# Fitting a nanobody to a cyclic nucleotide-binding domain

How can a binder cover exposed hydrophobic side chains while satisfying the charges around them? This site, on a cyclic nucleotide-binding domain-containing protein from Nitrospiraceae, mixes methionines and isoleucine with lysines and acidic residues. All structures and binding outcomes here are computed, not measured.

Target: MLTTIEKVLLLQGVDIFLEAETEHLAKVATIAQEVRFAPGTIIFREGEPSDALYVTLEGMVSLRKDELEKAIVKERETFGLWALLDESPRLVTAVAMAETRALKIEREYLYDVLSSHFDIVRGILKCLVRMIRGSLEK

Starting nanobody: EVQLQESGGGLVQAGGSLRLSCAASGSTFSRGDFGWYRQAPGKQREVVAVISPDGKAYYVDSVKGRFTISRDNAKNTVYLQMNSLKPEDTAVYYCNVWFGGGFYRREWGKGTLVTVSS

The two are predicted to dock like this:
């Protein structure tokens, strides 16, 4: 079981939190719940209500749409964020491909933190810009 | 765009080794995440190993300790060293690349066949 300090150290290396001040990450750490998934576990399915985001600590998650793999998420990367932010159903099915540890952050608590801490919002926006730029380079 | 070419497959006895290569051309090798995948007859293509731009590697449990993924940025090449091969490793092996935190894809290439005889 991770302490709050250990969670903060792990969150500092996560792409959406790179702009966040350490004291603001402490608030994220307090709402983050440690979860584990065995290989083959379906973490959530395409079309389900989006209720949380996940931060991968160890392992590897396959994101699939219509059974076709669209992305692999690995250590220090997030999944389940984008549909959460626009309150849409899950866009993809998430499947653990290896023993996976993650931090789960529920929507309700995340929104409270985002409303008070623009540095975290800025980090998320930078990740979105990077994704859009990558798509244009294809 | 990035173009990828797999090579290095062949027939090998169980317990043997092979090294697969994925030669990349195009502008952005150093920024990409690369994955090796395999497709056995009658099965879906599955991820085997992933390597990030900073060189950190990730493996599915069935190959941990036997397979090693690596990258050579000077040669724009990704490798899969496969040791202690088993008949269940028999498959066509493919590489692929993605950018920007996991949203991707290019079309799959022809792959390279690995056959492990018992």
């Amino acid at each position: 079981m991770l302490t709050t300090i250990e969670k903060v150290l792990l969150l500092q290396g996560v792409d959406i939190f790179l702009e966040a001040e350490t004291e603001h990450l402490a608030k994220v750490a307090t709402i983050a719940q440690e979860v584990r998934f065995a290989p083959g576990t379906i973490i959530f399915r395409e079309g389900e209500p989006s209720d949380a985001l996940y931060v991968t600590l160890e392992g590897m998650v396959s994101l699939r749409k219509d059974e076709l793999e669209k992305a692999i998420v690995k250590e220090r990367e997030t999944f389940g964020l984008w549909a959460l932010l626009d309150e849409s159903p899950r866009l993809v099915t998430a499947v653990a491909m290896a023993e996976t540890r993650a931090l789960k952050i529920e929507r309700e608590y995340l929104y409270d933190v985002l409303s008070s801490h623009f540095d975290i919002v800025r980090g998320i926006l930078k990740c979105l810009v990077r994704m859009i730029r990558g798509s244009l380079e294809k | 765009e990035v173009q990828l070419q797999e090579s290095g497959g062949g027939l090998v006895q169980a317990g043997g080794s092979l090294r697969l290569s994925c030669a990349a051309s195009g502008s952005t090798f150093s920024r990409g995440d690369f994955g090796w995948y395999r497709q056995a007859p009658g099965k879906q293509r599955e991820v085997v190993a992933v390597i990030s731009p900073d060189g950190k590697a990730y493996y599915v449990d069935s190959v941990k300790g036997r397979f090693t993924i690596s990258r050579d940025n000077a040669k724009n090449t990704v490798y899969l060293q496969m040791n202690s091969l088993k008949p269940e490793d028999t498959a066509v092996y493919y590489c692929n690349v993605w950018f920007g935190g996991g949203f991707y894809r290019r079309e799959w290439g022809k792959g390279t066949l690995v056959t492990v005889s018992s």

Numbering runs sequentially along each chain, without an antibody scheme. Initially, binder Val47, Val50 and Trp98 surround target Ile72, while binder Asp33 and Lys56 pair with target Lys74 and Glu75. Each design is compared with the working design, the best so far. Mutations are always in the binder.

## Design 1

Does Ser52Gln+Gly100Ile sacrifice binding strength?

Prediction: Yes, severely.

Ser52 in CDR2 grazes target Lys74, and Gly100 in CDR3 grazes target Met131. With both enlarged, no reliable pose emerges. Crowding is possible, but neither mutation can be singled out.

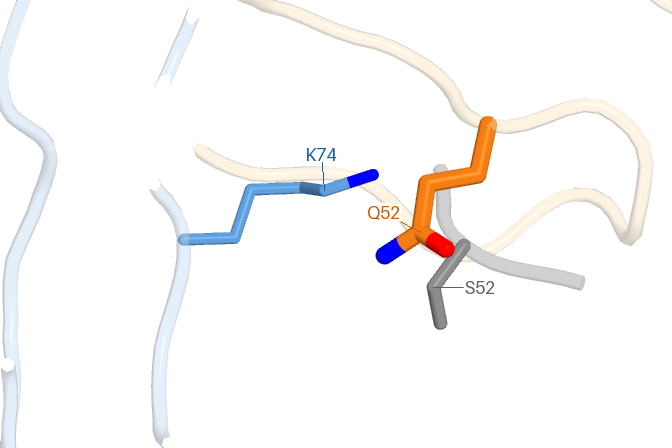
Ser52Gln near target Lys74, with the old side chain gray, the new one orange and target residues blue. Throughout, dashed lines are the polar contacts of just the one model drawn; the text follows the consensus of the predictions, so the two can differ.

## Design 2

How does predicted affinity change with Tyr104Trp?

Prediction: It holds steady.

In CDR3, tyrosine rests against target Lys138, which tryptophan only brushes. Binder Arg106 gains a salt bridge to target Glu69, perhaps compensating. The starting sequence remains the working design.

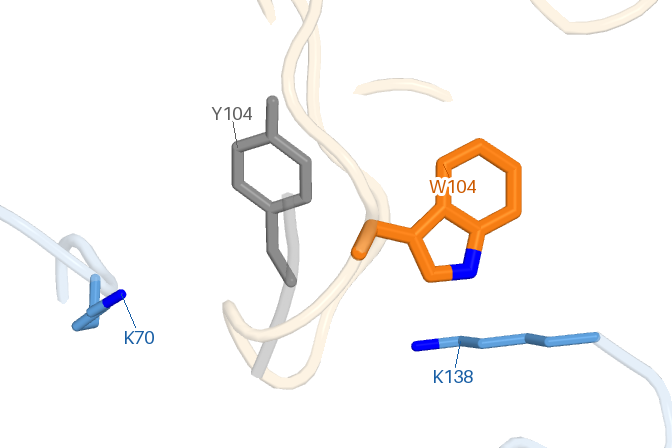
Tyr104Trp with target Lys70 and Lys138.

## Design 3

What happens to binding when the nanobody carries Tyr58Phe?

Prediction: Binding probably deteriorates.

Without its hydroxyl, this CDR2 ring keeps target Lys74 and Glu75 but loses Met60, which binder Val47 picks up. Binder Tyr37 also stops packing against target Glu69. The hydroxyl may help seat the ring among charged neighbors.

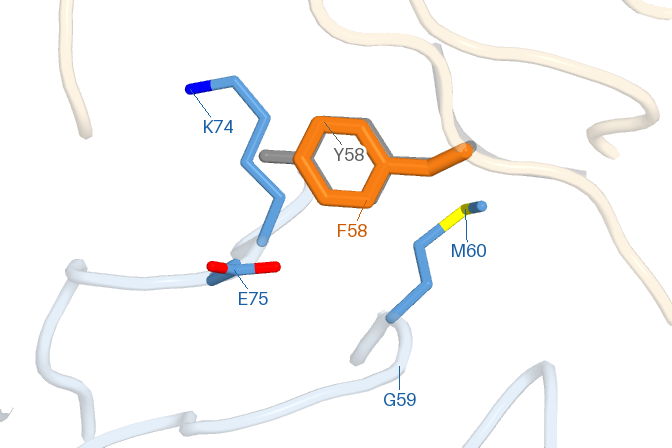
Tyr58Phe with target Met60, Lys74 and Glu75.

## Design 4

Might Arg31Ile+Phe103Pro make this a weaker binder?

Prediction: No, just an equivalent one.

CDR1 loses Arg31's salt bridge to target Glu137. In CDR3, Phe103 lies against target Met131, whereas proline merely skims Lys70 and Ala71. The bridge from binder Arg106 to target Glu69 appears and may offset these losses. Neither mutation is kept.

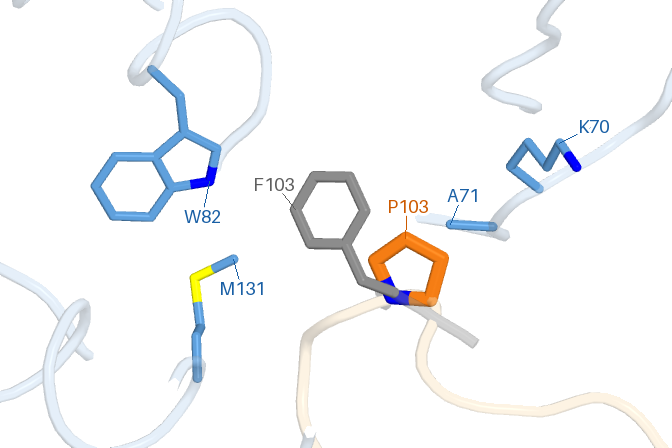
Phe103Pro with target Lys70, Ala71 and Met131.

## Design 5

Does Tyr59Ala+Phe103Ala improve binding, or is it a liability?

Prediction: It is a serious liability.

Tyr59 in CDR2 lightly touches target Met60 and Ala98, and Phe103 covers target Met131. Removing both rings leaves no dependable pose, and their contributions cannot be separated.

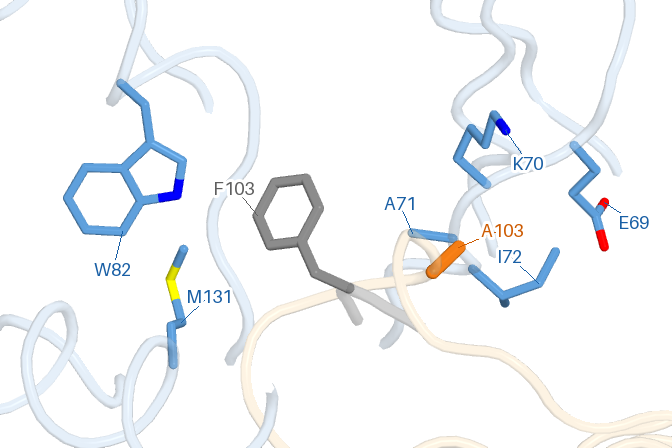
Phe103Ala laid onto the earlier pose, near target Ala71, Ile72 and Met131.

## Design 6

Does Asp33Ser cost binding strength?

Prediction: Yes, a great deal.

Asp33 in CDR1 forms a salt bridge with target Lys74, despite the like charge of target Glu77 nearby. Serine yields no convincing pose, suggesting that this ion pair anchors the complex.

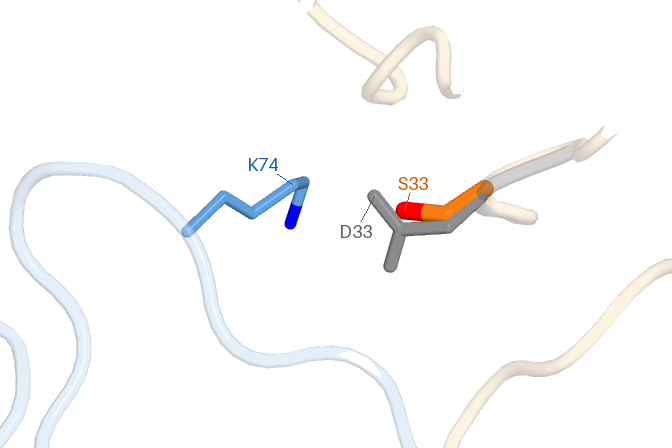
Asp33Ser laid onto the earlier pose, beside target Lys74.

## Design 7

Where does Tyr58Glu leave predicted affinity?

Prediction: About where it was.

Glutamate gives up tyrosine's packing on target Lys74 and Glu75, keeps Met60, and packs against Gly59 while hydrogen-bonding to its backbone. That bond and a bridge from binder Arg106 to target Glu69 may balance repulsion from Glu75. Tyrosine stays.

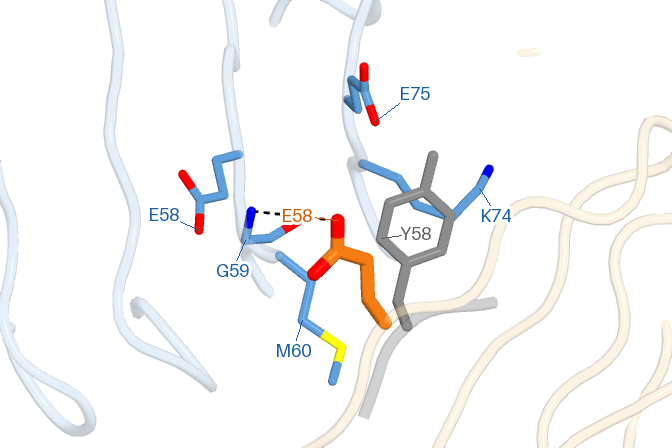
Tyr58Glu with target Gly59, Met60 and Glu75.

## Design 8

What happens to binding with Thr28Arg+Ser52Thr?

Prediction: It probably stays level.

Position 28 in CDR1, previously without a lasting contact, now pairs with target Glu137, and Thr52 packs against target Lys74. Binder Tyr104 and Arg106 also reach target Met131 and Glu69, respectively. These additions bring no clear benefit and are not adopted.

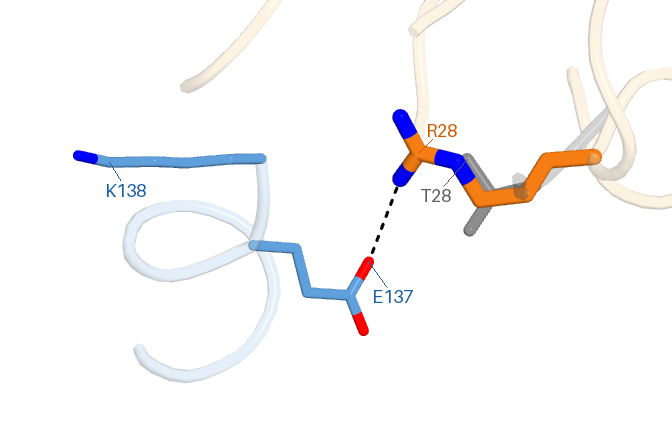
Thr28Arg with target Glu137 and Lys138.

## Design 9

Could Tyr59Thr weaken the binder?

Prediction: No, it is comparable.

Threonine grazes target Met60 and Ala98 just as tyrosine does, so the ring seems dispensable here. Binder Tyr104 again meets target Met131, and binder Arg106 pairs with target Glu69. The working design is unchanged.

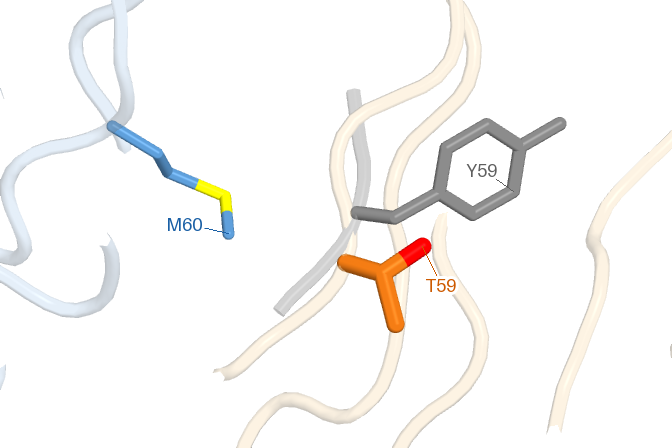
Tyr59Thr beside target Met60.

## Design 10

Is Gly100Lys a help or a liability?

Prediction: It improves binding.

Glycine skims target Met131, while lysine reaches toward target Asp15 and Glu77. The touch is light, but a positive charge plausibly suits these acids. The pose also shifts, and binder Arg106 pairs with target Glu69. This becomes the working design.

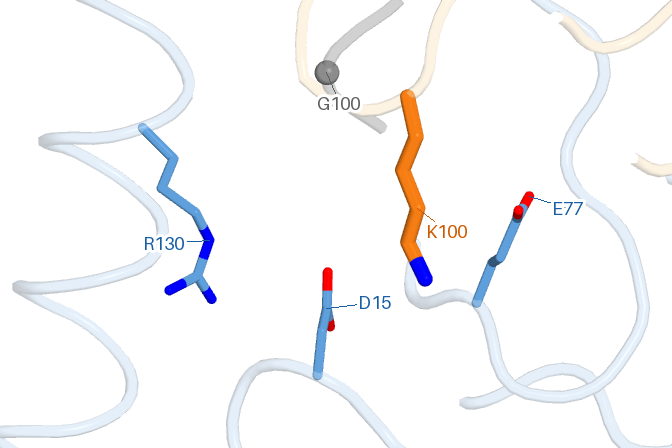
Gly100Lys with target Asp15, Glu77 and Arg130.

## Design 11

Does Tyr59Val sacrifice binding strength?

Prediction: Yes, heavily.

No reliable pose is found, and tyrosine's faint contacts with target Met60 and Ala98 do not explain why. Similarly sized threonine is tolerated, so a hydroxyl may matter, although that comparison lacks Lys100.

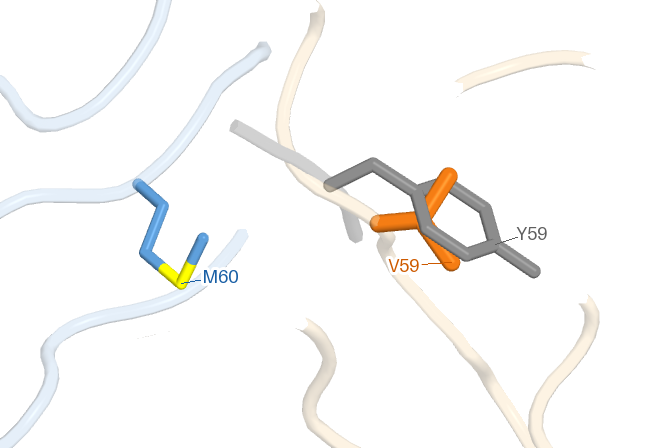
Tyr59Val beside target Met60.

## Design 12

How does predicted affinity respond to Tyr58Phe with Lys100 present?

Prediction: It falls sharply.

Both rings lie against target Lys74 and Glu75. Binder Lys56 loses its packing on Glu75, while binder Asp33 moves away from target Glu77. These small changes hardly explain the drop, but the results for tyrosine, glutamate and phenylalanine suggest that position 58 prefers a polar tip.

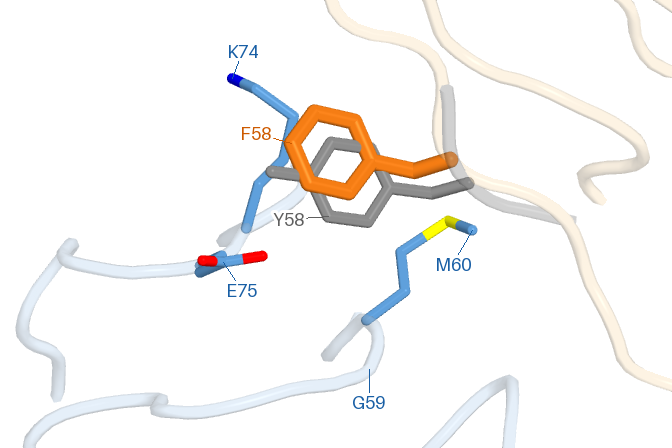
Tyr58Phe with target Lys74 and Glu75.

## Design 13

What happens to binding when Tyr104Trp joins Lys100?

Prediction: It probably stays level.

In this pose tyrosine has no persistent target contact. Tryptophan settles against target Lys70 and Val92 without evident benefit, so tyrosine is retained.

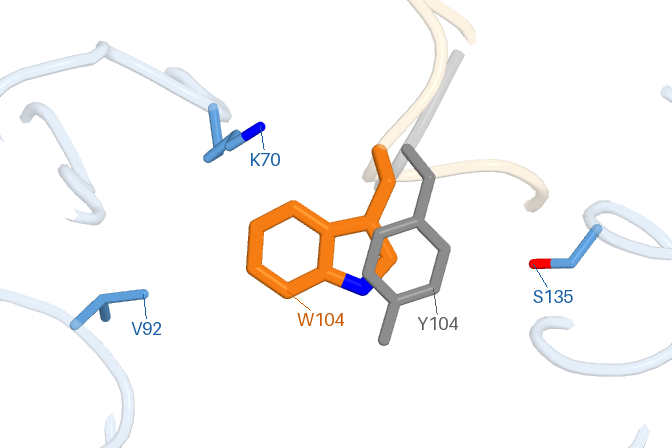
Tyr104Trp with target Lys70 and Val92.

## Design 14

Might Gly101Tyr make this a weaker binder?

Prediction: No, a stronger one.

This CDR3 glycine only brushes target Arg130, Met131 and Gly134. Tyrosine packs against Arg130 and Met131 and hydrogen-bonds to target Asp15 and Arg130, apparently serving both the greasy and charged parts of this helical patch. Binder Phe103 also gains target Ile132. Tyr101 joins Lys100 in the working design.

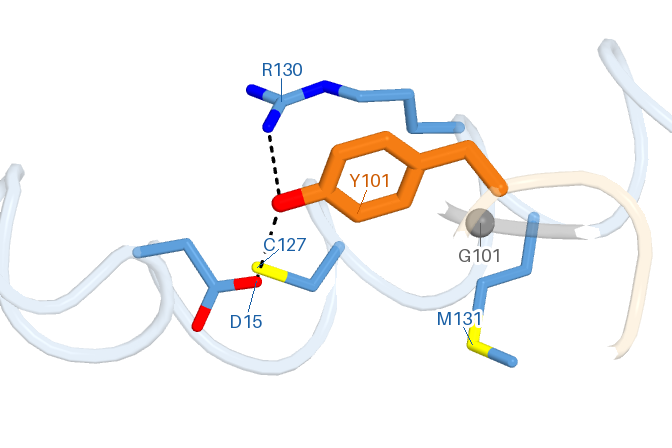
Gly101Tyr with target Asp15, Arg130 and Met131.

## Design 15

Does Tyr101Val improve binding, or is it a liability?

Prediction: It is a major liability.

Valine contacts target Arg130 and Gly134 but loses Met131 and both hydrogen bonds. A short hydrophobic side chain seems unable to replace tyrosine's reach and hydroxyl.

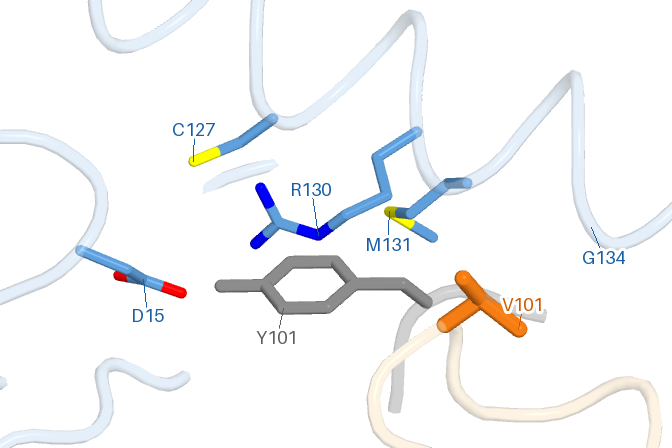
Tyr101Val with target Asp15, Arg130, Met131 and Gly134.

## Design 16

Does Ser52Phe give up binding strength?

Prediction: Yes, by a wide margin.

Phenylalanine presses on target Lys74, which serine only grazes, but binder Val50 and Tyr58 lose that lysine, and binder Val47 loses target Ile72. Tyr58 gains packing on target Gly59 and a hydrogen bond to Glu75. The bulky ring seems to displace more valuable contacts.

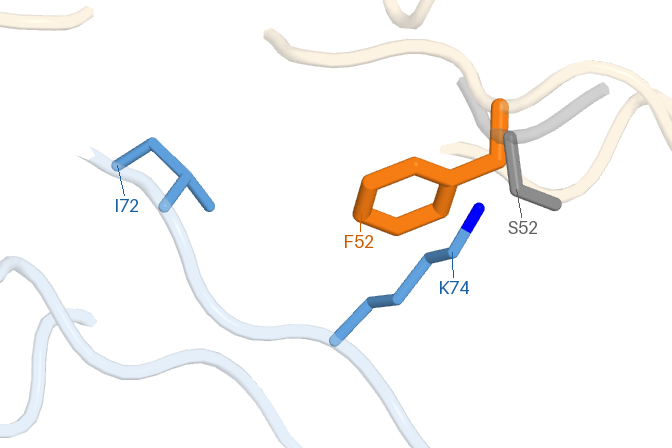
Ser52Phe with target Ile72 and Lys74.

## Design 17

How does predicted affinity change with Ser52Tyr+Phe99Glu?

Prediction: It drops steeply.

No credible pose emerges. Phe99 in CDR3 has no stable target contact to lose, while Ser52 sits beside target Lys74. Crowding at 52 would fit the phenylalanine result, but Glu99 may contribute.

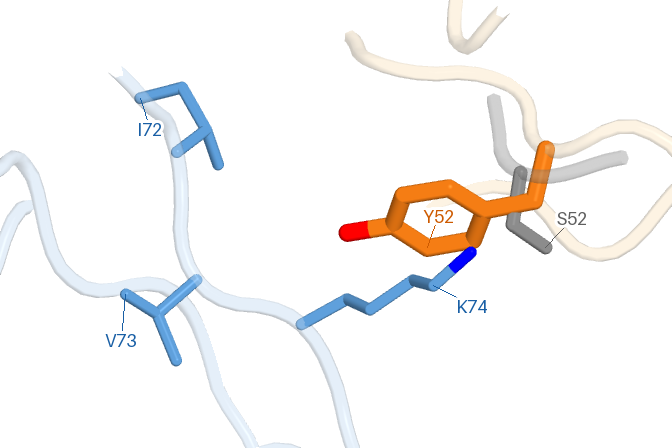
Ser52Tyr with target Ile72, Val73 and Lys74.

## Design 18

What happens to binding with Phe103Pro+Arg105Asp?

Prediction: It probably improves.

Phe103 covers target Met131, Ile132 and Ser135, whereas proline rests on Lys138. Arg105 grazes that lysine, and aspartate makes no lasting contact. Binder Trp98 now hydrogen-bonds to the backbone of target Ile72. Binder Tyr104 leaves target Ala71 to pack on Ser135 and hydrogen-bond to the Met131 backbone.

Proline may reshape CDR3, and aspartate may ease repulsion from Lys138, but neither can take sole credit. Both are kept.

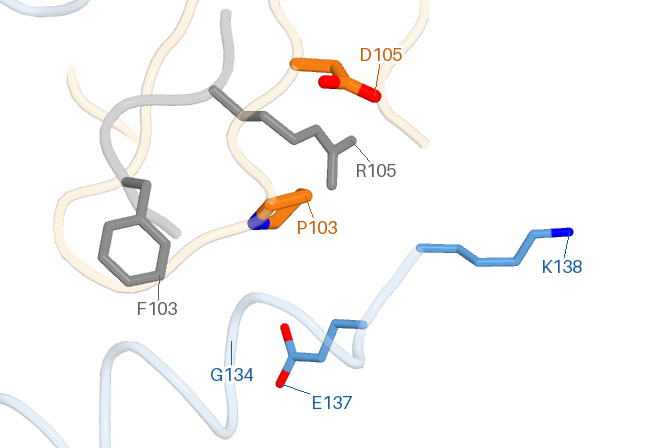
Phe103Pro+Arg105Asp with target Gly134, Glu137 and Lys138, the old binder laid onto the new pose.

## What this target wants

The best design carries Gly100Lys+Gly101Tyr+Phe103Pro+Arg105Asp and is predicted to bind far better than the start, with a confidently modelled interface.

Final nanobody: EVQLQESGGGLVQAGGSLRLSCAASGSTFSRGDFGWYRQAPGKQREVVAVISPDGKAYYVDSVKGRFTISRDNAKNTVYLQMNSLKPEDTAVYYCNVWFKYGPYDREWGKGTLVTVSS

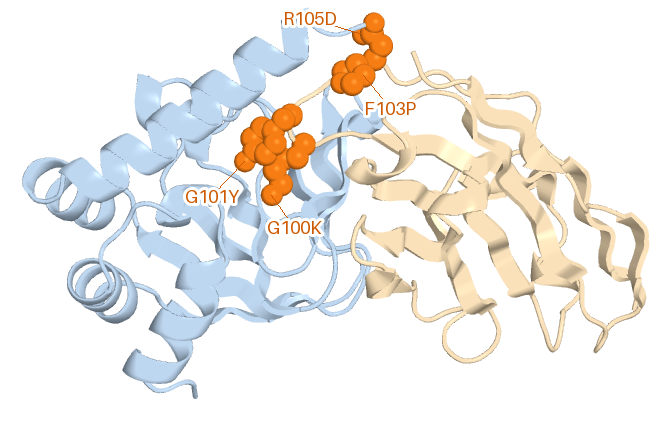
The final complex, with the target pale blue, the binder pale orange and mutated side chains as orange spheres.

The predictions favor a hydrophobic center, with binder Val47, Val50 and Trp98 around target Ile72, ringed by complementary charges. Binder Asp33 pairs with target Lys74, Lys56 with Glu75, Lys100 with Asp15, and Arg106 with Glu69, which also hydrogen-bonds to binder Tyr37.

They also favor a tyrosine at binder position 101, packing on target Cys127, Arg130 and Met131 while hydrogen-bonding to Asp15. Position 58 suits a polar tip and position 52 a small side chain. Pro103 and Asp105 are favored as a pair, accompanied by hydrogen bonds to the target backbone.

The models argue against removing the charge at 33, adding bulk at 52, and placing phenylalanine at 58 or valine at 59 or 101. Extra contacts alone, as with Arg28 or Trp104, bring no clear predicted gain.